The target is a pectinesterase catalytic domain-containing protein from lamiids, possibly a single domain of it.

Target sequence: MQRQFFRDCEIYGTIDFICGDATAVFQNCLIEARTPMAKQYNTITAQHREAEDVESGIVLQNCTIKATHDLEKLNNVTTYLGRPWGIFSRTVIMESYIDTLIDPRGWVEWIESTNKSAVSRRPYYLEYKNRGPGAVTKGRVTWASVTTDPNIASNFTVRQFIKGGEWIPANIPRYLDLS

Starting nanobody, numbered sequentially along the chain: QVQLQESGGGLVQAGGSLRLSCAASERISSFNTIGWFRQGPGKEREFAAAIYTYVNITYYADSVKGRFTISRDNDKNTVYLQMNSLKPDDTAVYYCAASTSNNIDGYPEPGAYDYWGQGTQVTVSS

Predicted complex (target, then binder):
């Protein structure tokens, strides 16, 4: 299990383009969804945590989530914040700007290639103090969590989630805590 | 079928202590929030304490803050309410409740809870 820190990056893609089983914080990144192939939808994250006792997850903090110019003009493409590749998939989005591209449901189910899930998924999805037109949580799926409690969100900071105060090089800007 | 069973109620003098237990028929991690509510004579059911199970964040009503402590033991599928410095106003039926609601901030509202125990009586004499 690897700890990772991404700061001031620009990340582009369509399907599952921020994915895997690392313990990762993306801070102050631009995340742009592109136009997918015909009849596809976009998923920004696909975290692969497979067991309840594994400490991995994806945290987006102080990021900007938006569409590329071409995608922005389309009305028939759905974009989701993520889907649970792992049974215990874990993604936290906090203190981020979320533009209009995101479907009100926010998150979408993982459908096995056989068109039936054999195992109930138990993802942990948390949204905390995001802003922008796509940050409205009224329509979110029931299995995603929303809070305004900083004591919950502080578990997913650079300091707490990846222990970044101990290893991130001095020349890399970072916010260790919540803003 | 989820079942919650409270125990530990009883009669106690003012200033005393009791520990309530809530045994769940399922793992505590199956719920987002487990809470304690109480209903005094002629009063509405009111929030006392709750625990957010994922990271053990606890919440308390102002009337019990500093006197009550909610905790859990995952191995025993049990949530506890330690009640210290009890007052006659704490006399009530205490209910354990569990929620699968995704709105964590809803913890003080009885309507946010899907499952309820039968209640245990706590009586505090002066």
């Amino acid at each position: 299990m690897q700890r990772q820190f991404f700061r001031d990056c620009e990340i582009y893609g369509t399907i599952d383009f921020i994915c895997g089983d690392a313990t990762a914080v993306f801070q102050n990144c631009l995340i742009e969804a592109r136009t997918p192939m015909a009849k596809q939808y976009n998923t920004i994250t696909a975290q692969h945590r497979e067991a309840e006792d594994v400490e991995s997850g994806i945290v987006l903090q102080n990021c900007t989530i938006k569409a590329t110019h071409d995608l922005e003009k389309l009305n028939n493409v759905t974009t989701y914040l993520g889907r649970p590749w792992g049974i215990f998939s874990r993604t936290v989005i906090m203190e981020s700007y979320i533009d209009t591209l995101i479907d009100p449901r926010g998150w979408v189910e993982w459908i096995e290639s056989t068109n039936k899930s054999a195992v109930s998924r138990r993802p942990y999805y948390l949204e905390y103090k995001n802003r922008g037109p796509g940050a409205v949580t009224k329509g979110r799926v029931t299995w995603a969590s929303v809070t305004t409690d900083p004591n919950i969100a502080s578990n997913f900071t650079v300091r707490q989630f990846i222990k970044g105060g101990e290893w991130i090089p001095a020349n890399i800007p970072r916010y260790l805590d919540l803003s | 079928q989820v079942q919650l069973q409270e125990s530990g109620g009883g009669l106690v003098q003012a200033g005393g202590s009791l520990r309530l237990s809530c045994a769940a028929s399922e793992r505590i991690s199956s719920f987002n929030t487990i809470g304690w509510f109480r209903q005094g004579p002629g009063k509405e059911r009111e929030f006392a304490a709750a625990i957010y199970t994922y990271v053990n964040i606890t919440y308390y009503a102002d009337s019990v803050k500093g006197r009550f402590t909610i905790s859990r033991d995952n191995d025993k599928n049990t949530v506890y309410l330690q009640m210290n410095s009890l007052k006659p106003d704490d006399t009530a039926v205490y209910y354990c409740a569990a929620s699968t609601s995704n709105n964590i901030d809803g913890y003080p509202e009885p309507g946010a809870y899907d499952y309820w125990g039968q209640g245990t009586q706590v009586t505090v004499s002066s």

Nothing here is measured: the structures are predictions, and each effect on binding is a computational judgment of the modelled interface.

## Trial 1: Y52D

We begin in the binder's CDR2 with Y52D. The starting design has no reliable placement on the target, so we cannot say what the tyrosine touches. The mutation is predicted to be harmful, and we keep Y52. The variant has no reliable placement either, which leaves no contacts to explain the drop.

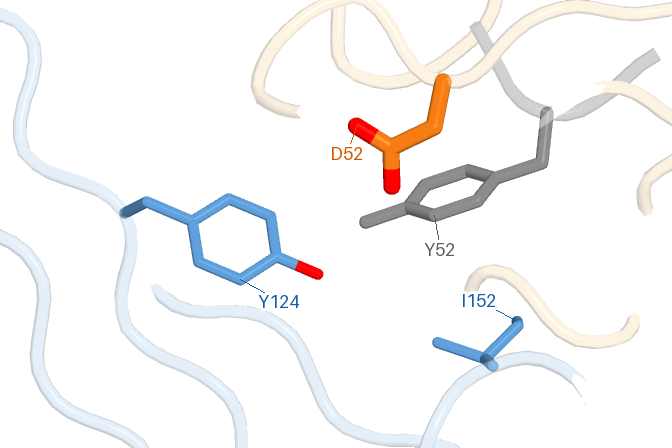
Y52D near target Y124 and I152, with the old side chain in gray, the new one in orange and target residues in blue. Here and below, any dashes link polar atoms that lie close in one sampled model; the text follows the consensus of the predictions, so the two can differ.

## Trial 2: S29K

S29K replaces a CDR1 serine whose contacts are likewise unknown. This scores above the starting design and becomes the best design so far. The nanobody now settles on the target, with K29 forming a salt bridge to target E52. A long, positive side chain probably supplies an anchor that serine cannot.

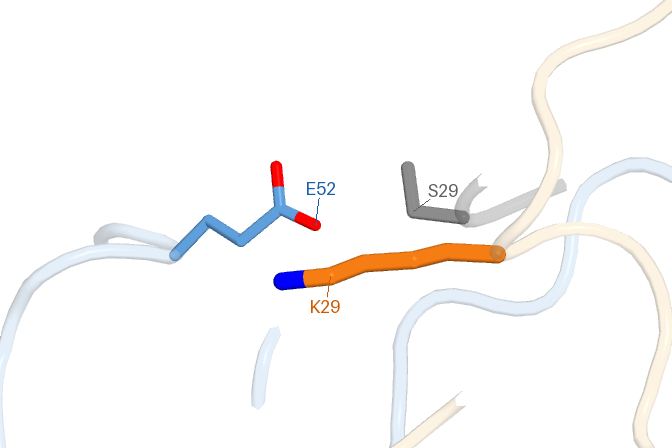
S29K with target E52.

## Trial 3: Y54W

Binder Y54, in CDR2, hydrogen-bonds to target R49 and R90 and rests against R90 and Y124. With Y54W, the design scores far below the best design so far and loses its defined position. Tryptophan is bulkier and lacks the hydroxyl, so it may fit poorly among these arginines in this pose.

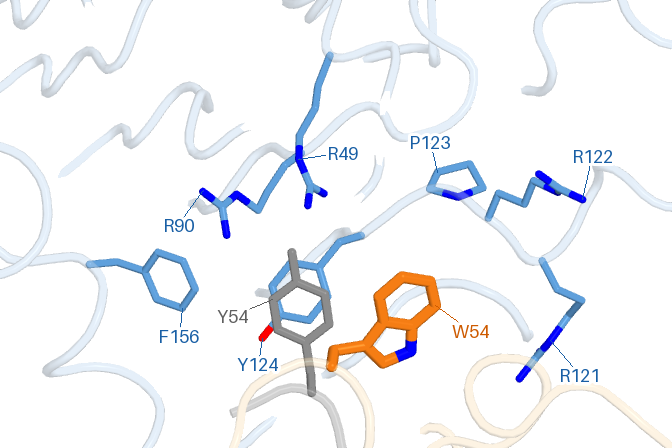
Y54W among target R49, R90, R122, P123 and Y124.

## Trial 4: Y54L

Y54L puts leucine in place of the same tyrosine, the partner of target R49, R90 and Y124. It is predicted to be very harmful, and no convincing complex emerges. Both substitutions remove the hydroxyl, suggesting that this pose depends on its hydrogen bonds. Y54 stays.

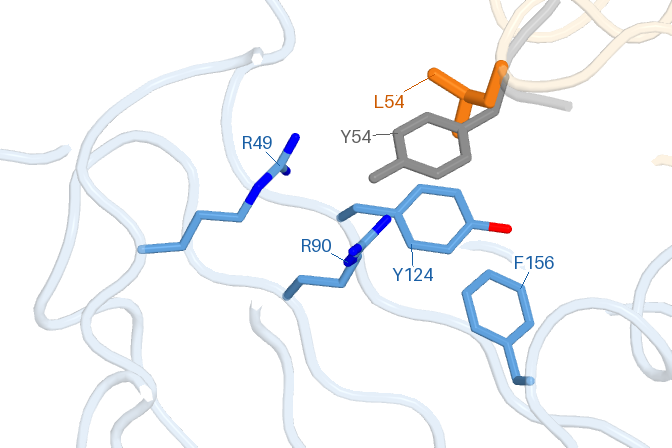
Y54L beside target R49, R90 and Y124.

## Trial 5: I57T

Further along CDR2, I57 lies against target N151 and I152. I57T is predicted to be harmless but offers no gain, so we keep isoleucine. Threonine still touches I152, though not N151. Its branched shape may preserve the packing that matters.

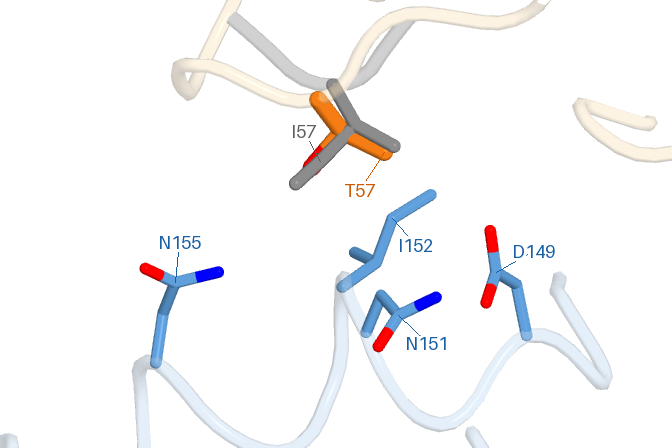
I57T beside target N151 and I152.

## Trial 6: Y52W

Binder Y52 now hydrogen-bonds to target Y124 and leans on I152. The variant Y52W scores far below the best design so far and is dropped. It cannot be placed with confidence, perhaps because the larger ring system crowds this spot.

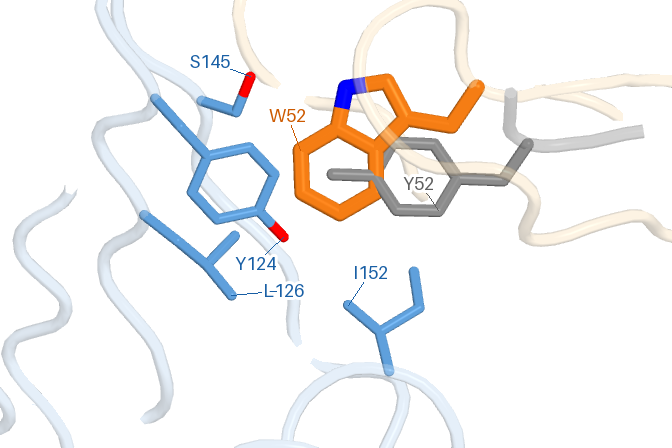
Y52W near target Y124, L126, S145 and I152.

## Trial 7: Y52N

Y52N exchanges that tyrosine, with its contacts to target Y124 and I152, for a small amide. The design scores far above the best design so far and takes its place.

N52 itself only grazes target S145, but the whole nanobody shifts. Binder N32 gains hydrogen bonds to the backbone of target T142 and A144, and Y54 moves against P123. The salt bridges from binder R27 and K29 to target E52 disappear, as does the hydrogen bond from Y54 to R49.

Removing the ring probably permits a better seating. Small size may not be enough, since aspartate did poorly here, although that was before S29K. A neutral side chain seems to suit the site.

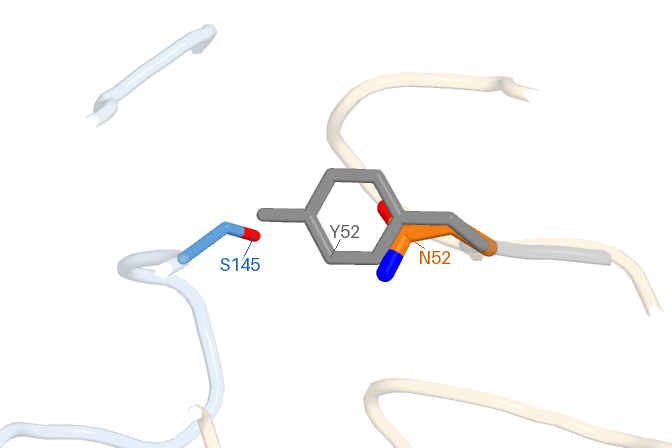
Y52N with target S145.

## Trial 8: I104V

In CDR3, binder I104 packs against target S145 and T147, while its backbone hydrogen-bonds to that of V146. I104V removes just one methyl group, yet it is predicted to be very harmful and is discarded. The model no longer finds a dependable pose. Valine could make the same backbone bond, so the likelier problem is lost packing over this target strand.

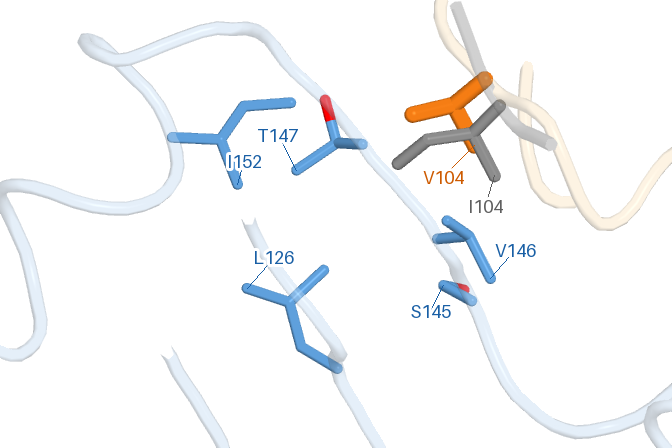
I104V beside target S145, V146 and T147.

## Trial 9: N102W

Nearby, binder N102 hydrogen-bonds to the backbone of target T137 and R140, packs against R140 and V146, and pairs its own backbone with that of V146. N102W falls far below the best design so far, with no clear docking position, and we retain asparagine. A compact amide can both donate and accept hydrogen bonds close to a backbone, and tryptophan is probably too large to take over that job.

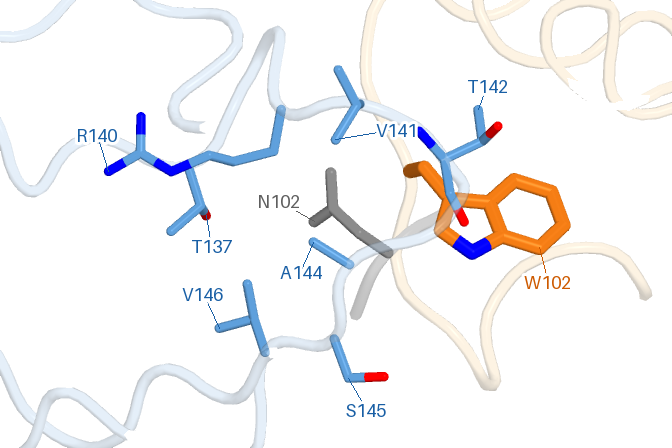
N102W among target T137, R140, A144 and V146.

## Trial 10: Y54W+I104V

Next comes Y54W+I104V. In the shifted pose, binder Y54 rests on target P123 and W143, while I104 covers S145 and T147 and makes its backbone bond to V146. The pair is predicted to be very harmful and is set aside, its placement uncertain. I104V alone was enough to do this, so we learn little about tryptophan in these new surroundings.

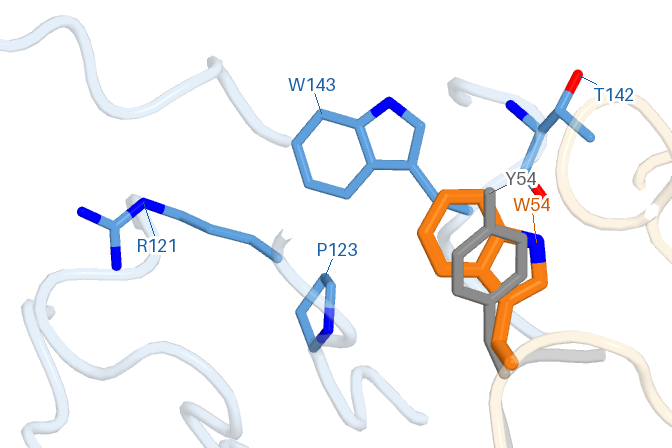
Y54W near target R121, P123, T142 and W143.

## Trial 11: N32D+N102H

N32D+N102H changes two binder asparagines. N32, in CDR1, hydrogen-bonds to target S145 and the backbone of T142 and A144, while N102 engages T137, R140 and V146. Together the mutations score far below the best design so far, and neither is kept. The pose becomes unreliable. Aspartate cannot donate hydrogen bonds as an amide does, and histidine has a different shape, but we cannot divide the blame.

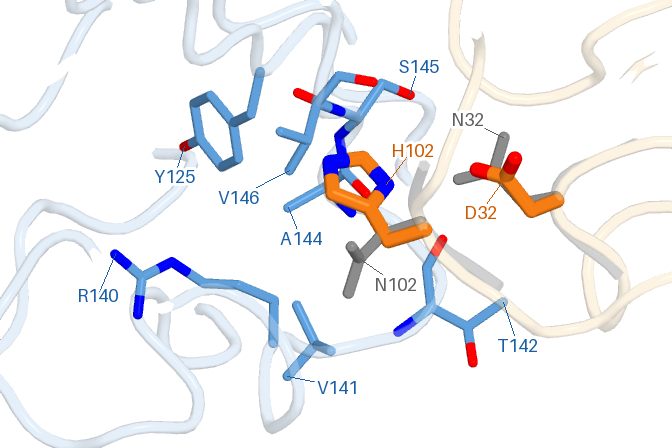
N32D+N102H near target R140, T142, A144, S145 and V146.

## Trial 12: T53L+Y54W

T53L+Y54W alters neighbors in CDR2. Binder T53 has no persistent contact with the target, and Y54 lies on P123 and W143. The combination is predicted to be helpful, and both mutations enter the best design so far.

W54 keeps those partners and adds target R122, while binder N52 gains a hydrogen bond to S145. L53 makes no lasting target contact. The broad tryptophan ring plausibly suits this patch better than the site it faced in trial 3. However, leucine could be reshaping the loop, and neither mutation is tested alone in this pose, so the credit belongs to the pair.

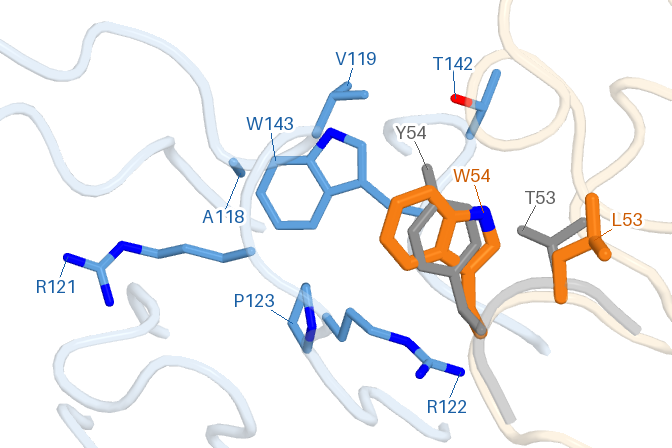
T53L+Y54W near target R122, P123 and W143.

## Trial 13: S30H+N32S

Back in CDR1, we try S30H+N32S. Binder S30 only brushes target T142, whereas N32 hydrogen-bonds to T142, A144 and S145. The result scores far below the best design so far and is not carried forward. No trustworthy pose remains. Serine may be too short to replace the asparagine's bonds, though the added bulk of histidine could also contribute.

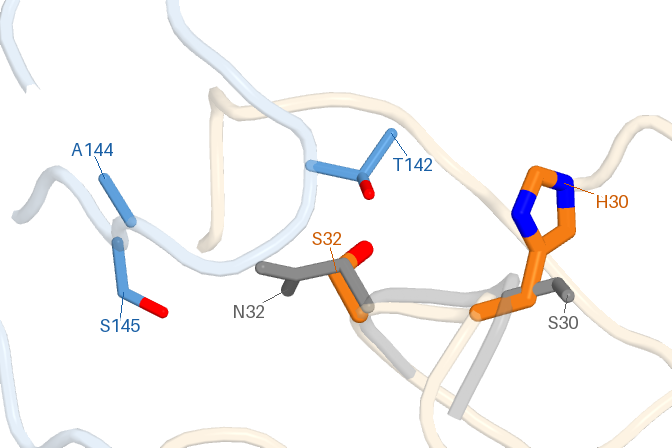
S30H+N32S beside target T142, A144 and S145.

## Trial 14: K29R+N103D

In K29R+N103D, the lysine being replaced hydrogen-bonds to the backbone of target V119 and lies against R122, which shares its positive charge. Binder N103, in CDR3, makes only glancing contact with V146. The pair scores about level with the best design so far, which stays unchanged. R29 forms a salt bridge with target E109, and D103 remains at the edge of V146. The new bridge may simply make up for the lysine's lost contacts.

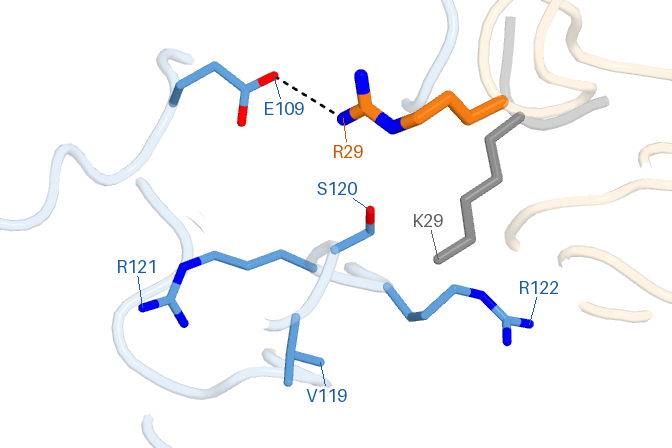
K29R near target E109, V119 and R122.

## Trial 15: N32A

N32A strips away the binder amide that bonds to target T142, A144 and S145. The prediction is that this is very harmful, so N32 stays. The nanobody loses its settled position. Because this mutation comes alone, it points directly to the side chain, whose hydrogen bonds probably hold CDR1 in place. That also fits the drops in both pairs that replaced N32.

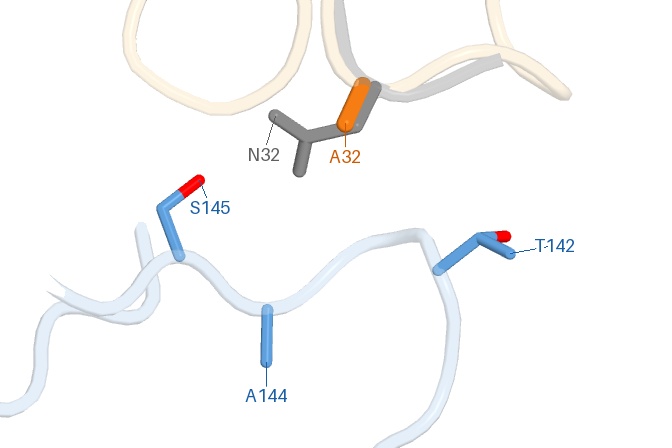
N32A beside target T142, A144 and S145.

## Trial 16: W54M

Binder W54 packs against target R122, P123 and W143. W54M scores far below the best design so far, and we keep tryptophan. The variant has no well-defined pose. Methionine is hydrophobic but narrow and flexible, so this patch seems to need a flat aromatic surface.

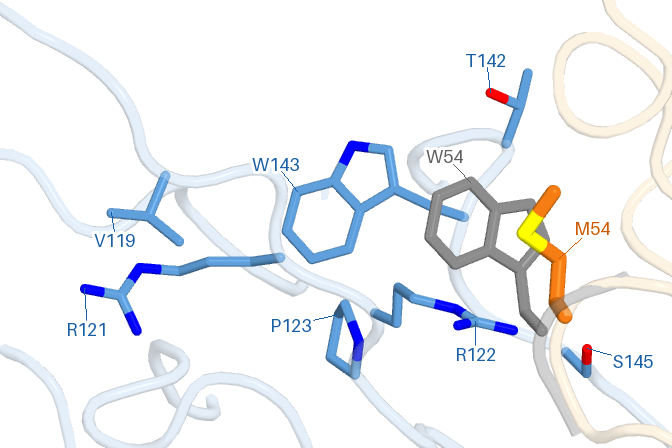
W54M near target R122, P123 and W143.

## What the target wants

The overall best design comes from trial 12 and carries S29K+Y52N+T53L+Y54W. It scores far above the start, and its interface is predicted with confidence.

Final sequence: QVQLQESGGGLVQAGGSLRLSCAASERIKSFNTIGWFRQGPGKEREFAAAINLWVNITYYADSVKGRFTISRDNDKNTVYLQMNSLKPDDTAVYYCAASTSNNIDGYPEPGAYDYWGQGTQVTVSS

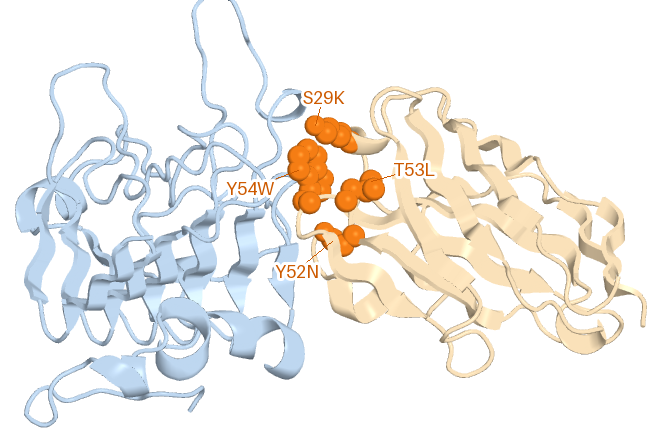
The final complex, with the target in pale blue, the binder in pale orange and side chains that differ from the start as orange spheres.

The predictions favor a binder that follows the target's loop and strand from R140 to T148. Asparagines at binder positions 32 and 102 hydrogen-bond to the exposed backbone, with N102 reaching V141 and A144 in the final model. Binder N102 and I104 pair their backbones with target V146, and the full isoleucine side chain covers S145 and T147. Binder T100 against T142, and D105 bonding to T147 and T148, extend this surface, though neither was varied.

In CDR2, the predictions favor a small, neutral amide at 52 and an aromatic ring at 54, ideally tryptophan alongside L53, facing target R122, P123 and W143. Position 29 accommodates a long, positive side chain, while 57 and 103 appear more forgiving.

The changes to avoid, on these predictions, are a bulky ring or an acid at 52, a nonaromatic residue at 54, loss of the amide at 32 or 102, and even a slight shortening of I104.